The target is ThiS from Carboxydocella, a small sulfur-carrier protein of thiamine biosynthesis.

Target sequence: MVEILLNGQPTSIEAGTTIAALLASKNLNPQLVVVEVNREIIDRNRFAEVALNPGDQVEIVKFLGGG

The site spans strand residues L5, Q9, V34, E36 and E59 to K62, and loop residues N7, G8, R39, I41, Q57 and F63 to G65. The binder is a nanobody, and both chains are numbered sequentially, without an antibody numbering scheme.

Starting nanobody: QVQLVESGGGLVQAGGTLKLSCAASGSTSNFFAMAWYRQAPGKQRELVASIGEGGNTDYADSVKGRFTISKDNAENTLYLRMNSLKPEDTAVYYCKAWVYVRGRLHSYWGQGTQVTVSS

Structure prediction before any mutation:
Amino acid sequence: MVEILLNGQPTSIEAGTTIAALLASKNLNPQLVVVEVNREIIDRNRFAEVALNPGDQVEIVKFLGGG
Amino acid sequence: QVQLVESGGGLVQAGGTLKLSCAASGSTSNFFAMAWYRQAPGKQRELVASIGEGGNTDYADSVKGRFTISKDNAENTLYLRMNSLKPEDTAVYYCKAWVYVRGRLHSYWGQGTQVTVSS
């Protein structure tokens, strides 16, 4: 387990968790969010390839209600 | 270029109410998403509330039921109504907006407005 900051809150995740895996674990539709890691907007097509590291500042912002 | 200017911060007693404004200028009025963040001394900046282009809202658990985000498209202004304020809400509050410019998503920050809640 490693710790990240998710929307400003300390959050434990398994080592090697990708953005895509994090979104799935929270039942978030990748088409309906904006994700920033360490103040960089991450393109949706990279969600499955970008793994999160200890201490990463992750912002997930929902912009549409898809259910 | 988009410019965001926050206002409405100040000193308020616990239990009080405050309404923050974020006036947007310099580009399109059709933002992809807008949000309020806050950063208390010694703490990381945290997402407080967000609103999407279609009006869908989301809130941090710590403020649900007390804060309301809204947007006035005619005035191009984002609001945060804060009720039942607590000393823990003391922070600099920042407005953030996302807009597509020729297919690329850009974000812009405001300068922040101080909110201080005394016990």

Nothing here was measured: every structure and every effect on binding is computed. Each trial makes mutations in the nanobody and compares the variant with the working design, the best one so far.

Trial 1. Say whether E53Y with G54E, both in CDR2, raises binding.

Prediction: It does, by a large margin. E53 only grazes the target's F63, whereas Y53 forms a backbone-to-backbone hydrogen bond with it and rests against L64. E54 also reaches L64, where glycine had no steady contact. Elsewhere, the binder's Y37 and K96 both engage the target's E59. Fuller coverage of the hydrophobic loop may explain the gain, though neither mutation can be credited alone. Both enter the working design.

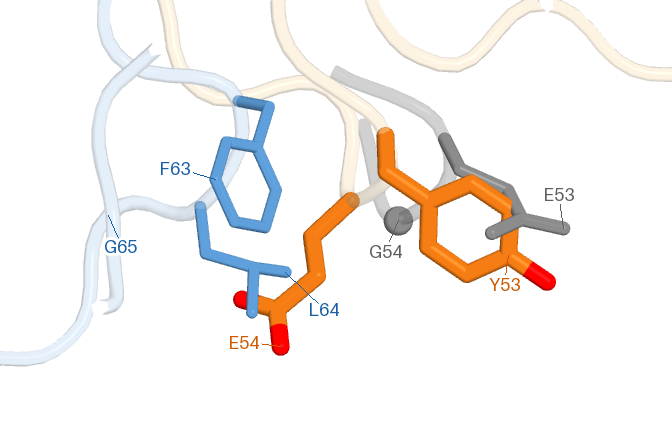
E53Y and G54E beside the target's F63, L64 and G65, with old side chains gray, new ones orange and target residues blue. The close-ups each come from a single predicted structure, whose polar contacts are dashed; the discussion ignores those that don't recur across predictions.

Trial 2. Compare the variant carrying F32L in CDR1 and R104P in CDR3 with the working design: which binds more tightly?

Prediction: The variant. L32 lies against the target's V34 and F63 just as phenylalanine did, and position 104 has no steady contact before or after. The contacts do not explain the gain. Both mutations are carried forward.

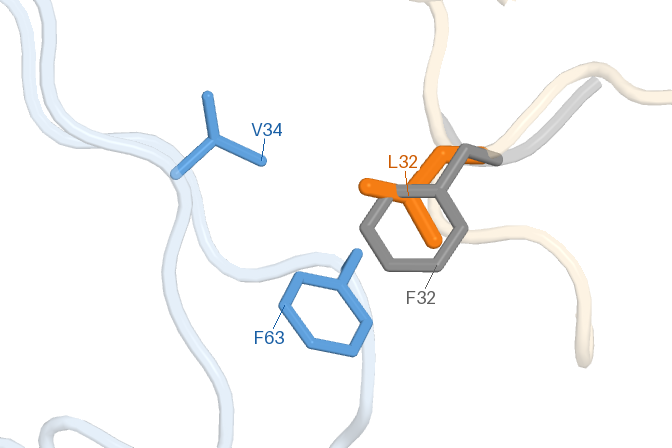
F32L with the target's V34 and F63.

Trial 3. Characterise the effect on binding of E54Y and D58S in CDR2 with L105D in CDR3.

Prediction: Strongly unfavourable, with no reliable bound arrangement found. In the working design, E54 touches the target's L64, D58 forms a salt bridge with K62, and L105 sits against V34 and I41. Serine cannot keep that bridge, and aspartate would bring charge to a hydrophobic patch, so either could contribute. The working design stays.

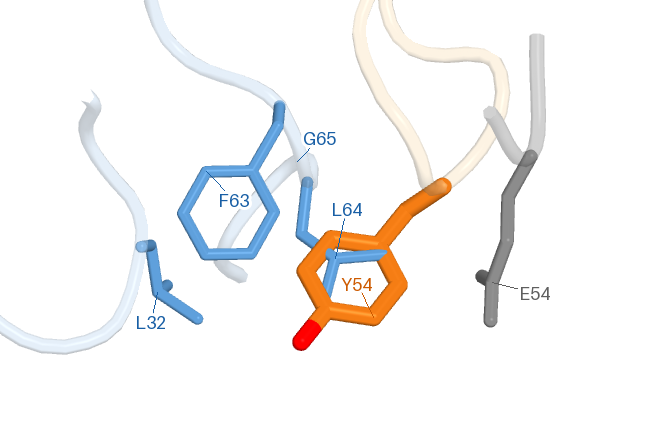
E54Y, with the variant laid onto the earlier design's pose, near the target's own L32, F63, L64 and G65.

Trial 4. Is binding better after E54D in CDR2 and S107L in CDR3, or not?

Prediction: Not. It's worse. D54 keeps the contact with the target's L64 and adds a hydrogen bond to the G65 backbone. L107 lies against the target's E36 and I41 but loses serine's hydrogen bond to E36. Crowding a carboxylate with a nonpolar group may be the cost, although the two mutations are not tested apart. Neither is kept.

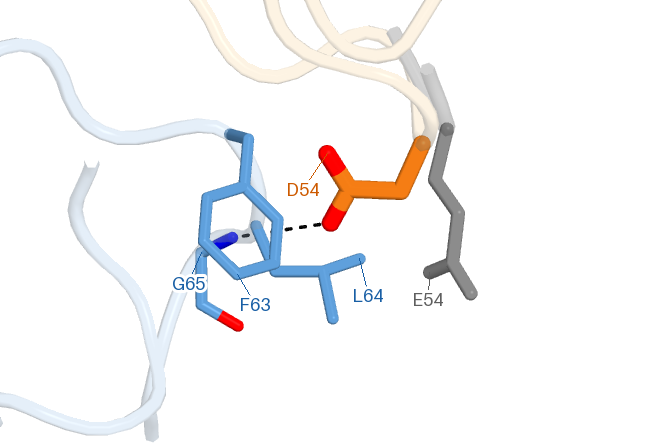
E54D beside the target's F63, L64 and G65.

Trial 5. Does the variant with L32G in CDR1 and E54K in CDR2 show enhanced affinity over the working design?

Prediction: No, diminished. Glycine gives up leucine's packing on the target's V34 and barely reaches F63, while K54 no longer holds L64. The binder's N56 also leaves L64, and its L105 shifts from V34 to F63. Fresh contacts, from the binder's Y100 to F63 and D58 to K62, apparently cannot make up for the thinner hydrophobic coverage. Both mutations are dropped.

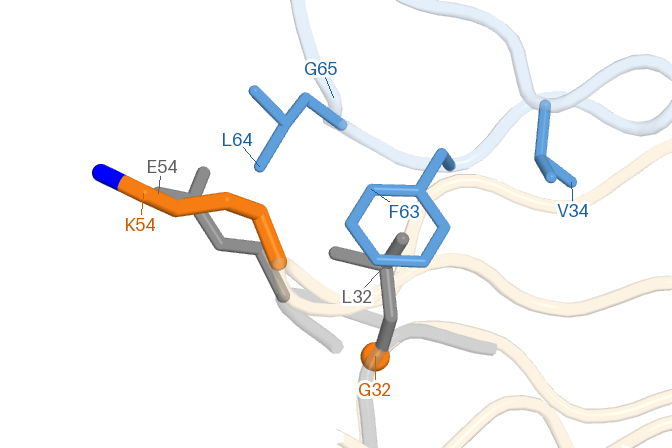
L32G and E54K with the target's V34, F63, L64 and G65.

Trial 6. Does G52P in CDR2 with W98F in CDR3 weaken binding?

Prediction: Yes, greatly. W98 packs against the target's V34 and V61 while hydrogen bonding to E36. F98 keeps that packing and also touches E36 and I41, but has no ring NH to donate. P52 presses on the target's F63, which glycine only brushed, while the binder's Y53 loses its backbone bond to F63, and E54 and N56 leave L64. Proline may distort CDR2, compounding the lost bond to E36. The working design stands.

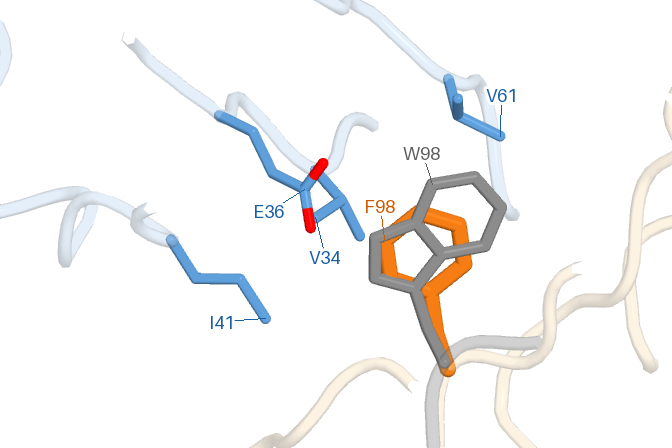
W98F among the target's V34, E36, I41 and V61.

Trial 7. Say whether D58L in CDR2 with W98L in CDR3 raises binding.

Prediction: It doesn't; it lowers it sharply, and no dependable pose emerges. Leucine can supply neither D58's salt bridge to the target's K62 nor W98's hydrogen bond to E36. Hydrophobicity alone seems a poor substitute for these polar pairings, and the variant is set aside.

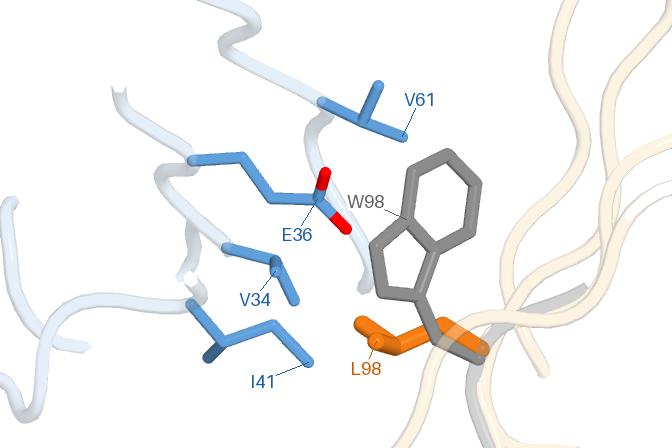
W98L, with the variant superposed on the earlier design's pose, among the target's V34, E36, I41 and V61.

Trial 8. Compare the variant carrying L32I in CDR1 and N56V and D58N in CDR2 with the working design: which binds more tightly?

Prediction: The working design, by far. I32 retains the target's V34 and F63, and V56 retains L64 and G65. Uncharged N58, however, scarcely meets the target's K62, and the binder's Y53 loses its backbone bond to F63. The missing salt bridge is a plausible cause, but is not isolated. Nothing is carried forward.

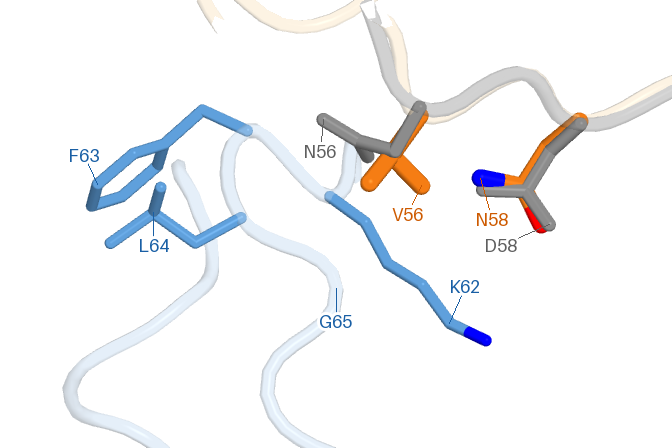
N56V and D58N alongside the target's K62, F63, L64 and G65.

Trial 9. Characterise the effect on binding of K96Y, H106K and S107A, all in CDR3.

Prediction: Binding suffers badly, and the complex cannot be modelled with confidence. In the working design, H106 only skims the target's I41, but K96 forms a salt bridge with E36 and S107 hydrogen bonds to it. Removing both the charge and the serine hydroxyl probably leaves this acid poorly partnered. The working design is unchanged.

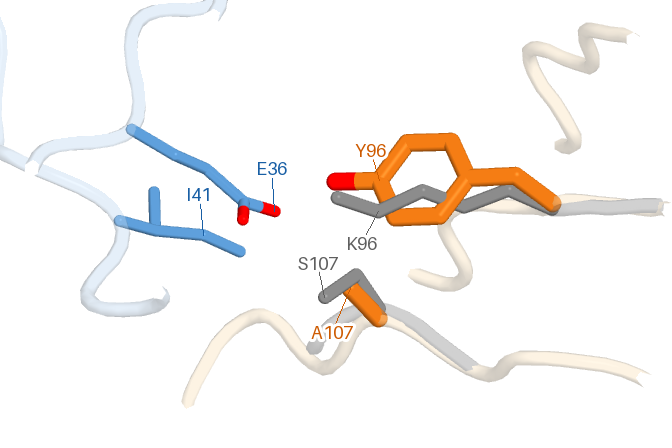
K96Y and S107A, with the variant placed on the earlier design's pose, near the target's E36 and I41.

Trial 10. Is binding better after L32P in CDR1 and N56H in CDR2, or not?

Prediction: No, it is worse. P32 keeps the target's F63 but loses V34, and H56 keeps G65 but trades L64 for K62. The binder's L105 gains contact with F63, yet reduced coverage of V34 and L64 may matter more. Neither mutation is adopted.

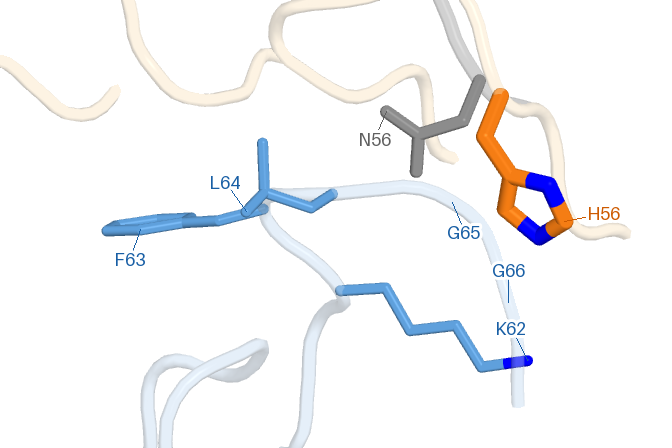
N56H beside the target's stretch from K62 to G66.

Trial 11. Does the variant with F31I in CDR1, N56W in CDR2 and V101I in CDR3 show enhanced affinity over the working design?

Prediction: Yes, enhanced. W56 keeps asparagine's contacts with the target's L64 and G65 and extends to K62, while positions 31 and 101 have no steady contact before or after. The gain comes even though the binder's A33 leaves the target's F63 and Y53 loses its backbone bond there. The broad indole ring is a likely contributor, though indirect effects of the other mutations remain possible. All three join the working design.

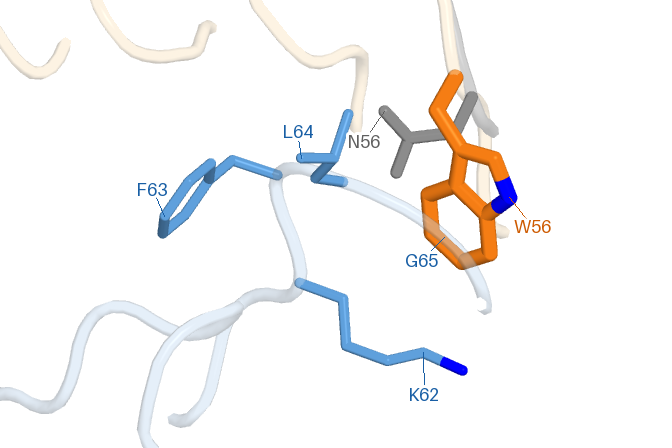
N56W with the target's K62, F63, L64 and G65.

Trial 12. Do Y53S and W56N in CDR2 with W98L in CDR3 weaken binding?

Prediction: Yes, severely. S53 exchanges tyrosine's packing on the target's F63 for hydrogen bonds to its backbone, and N56 gives up K62 but bonds to the G65 backbone. L98 still touches the target's V34 and V61 but cannot bond to E36, and the binder's K96 loses its bridge to E59. The new backbone bonds seem unable to offset lost aromatic surface and weaker pairing with the acids. The variant is discarded.

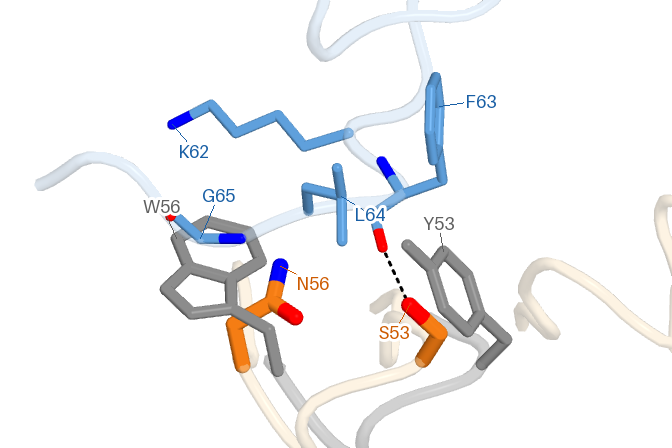
W56N and Y53S along the target's K62, F63, L64 and G65.

Trial 13. Say whether L32Y in CDR1, G52E in CDR2 and W98Q in CDR3 together raise binding.

Prediction: They don't; binding falls steeply, with no trustworthy pose. Tyrosine and glutamate add bulk near the target's F63, which L32 rests on and G52 just touches. Glutamine could still donate a hydrogen bond to the target's E36, but lacks the ring that W98 lays on V34 and V61. Either crowding or lost packing could be responsible. The working design remains.

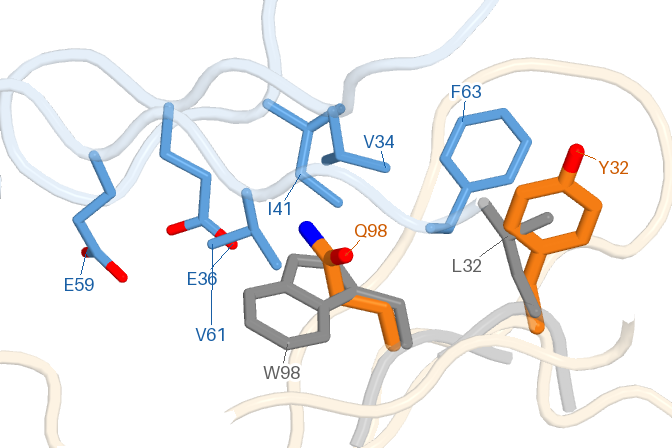
W98Q and L32Y, with the variant overlaid on the earlier design's pose, near the target's V34, E36, I41, E59, V61 and F63.

Trial 14. Compare the variant carrying T28V in CDR1 and Y53I and W56N in CDR2 with the working design: which binds more tightly?

Prediction: Neither; they look equivalent. Position 28 stays off the interface, and N56 loses the target's K62 while keeping L64 and G65. I53 preserves packing on the target's F63, adds L64 and restores the backbone bond to F63, which the binder's A33 also touches again. These changes may balance out. Since W56N is tolerated here, Y53S or W98L is the likelier source of the drop in trial 12. With no clear gain, the working design is retained.

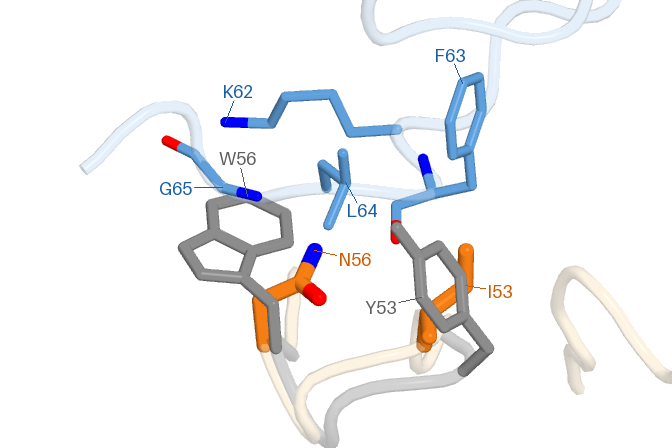
W56N and Y53I along the target's K62, F63, L64 and G65.

Trial 15. Characterise the effect on binding of L32R in CDR1 with K96R and L105V in CDR3.

Prediction: Very unfavourable, and the variant finds no convincing placement. Arginine puts charge where L32 meets the target's F63, and valine has less reach than L105 toward V34 and I41. R96 keeps a positive charge, but may not fit where lysine bridges the target's E36 and E59. The causes cannot be separated, and none of these mutations is kept.

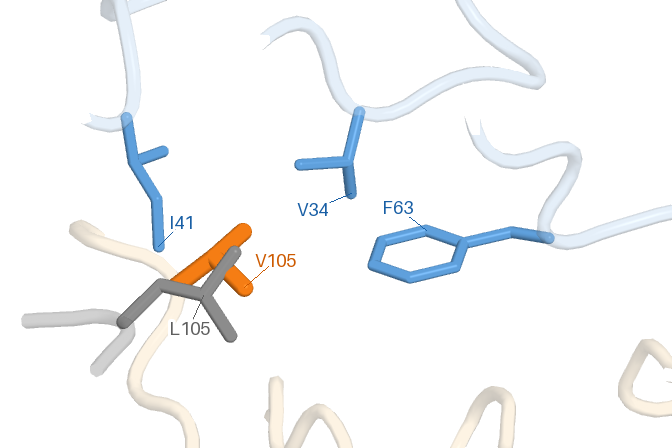
L105V near the target's V34, I41 and F63.

Trial 16. Is binding better after S50Q and D58E, both in CDR2, or not?

Prediction: No, it is far worse. Q50 packs against the target's V61, which serine hardly touched, and E58 forms a salt bridge with K62, which D58 by now only grazes. However, the binder's K96 loses its bridge to the target's E59, and W98 loses V34. The longer side chains may nudge CDR3 out of place, spoiling more than they add. Both mutations are left behind.

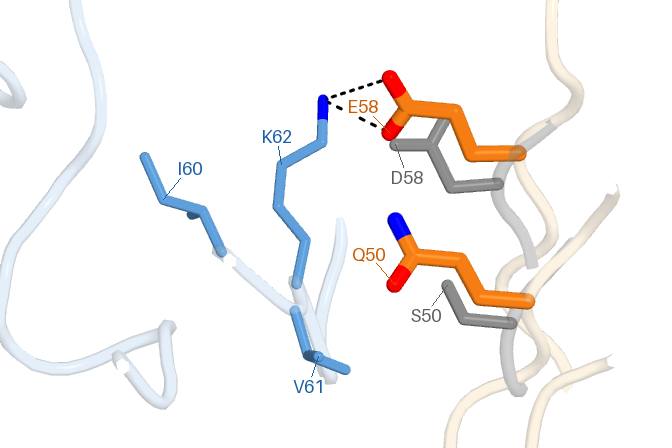
S50Q and D58E beside the target's I60, V61 and K62.

The best design overall is the one from trial 11, carrying F31I, F32L, E53Y, G54E, N56W, V101I and R104P. It is predicted to bind far better than the starting nanobody, with a confidently modelled interface.

Final nanobody: QVQLVESGGGLVQAGGTLKLSCAASGSTSNILAMAWYRQAPGKQRELVASIGYEGWTDYADSVKGRFTISKDNAENTLYLRMNSLKPEDTAVYYCKAWVYIRGPLHSYWGQGTQVTVSS

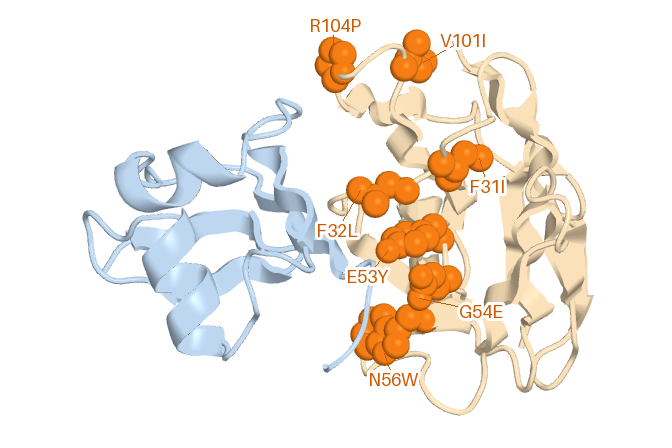
The final complex, with the target pale blue, the binder pale orange and side chains that differ from the start as orange spheres.

The predictions favor a binder that pairs with the target's acids while covering the hydrophobic surface beside them, though mutations always came in groups, so preferences at single positions are inferences. In CDR3, they favor lysine at 96 to bridge the target's E36 and E59, serine at 107 to hydrogen bond to E36, and leucine at 105 against V34 and I41. Tryptophan at 98 combines a bond to E36 with a broad ring over V34 and V61, and every variant replacing it is predicted to be far worse.

Along the target's K62 to G65, the predictions favor leucine at binder position 32, a sizeable hydrophobic residue such as tyrosine or isoleucine at 53, and glutamate at 54 against L64. Tryptophan suits 56, although asparagine does about as well in the variant with I53. The framework completes the interface, with the binder's Y37 on the target's E59, Q44 on L5, E46 on Q9 and L47 on N7.

The predictions argue against removing partners of E36, putting charge at binder positions 32 or 105, and enlarging S50 or G52. They also favor leaving the binder's D58 alone, even though its contact with the target's K62 ends up slight: every variant that changes it fares far worse, including one that makes a salt bridge there while CDR3 loses contacts.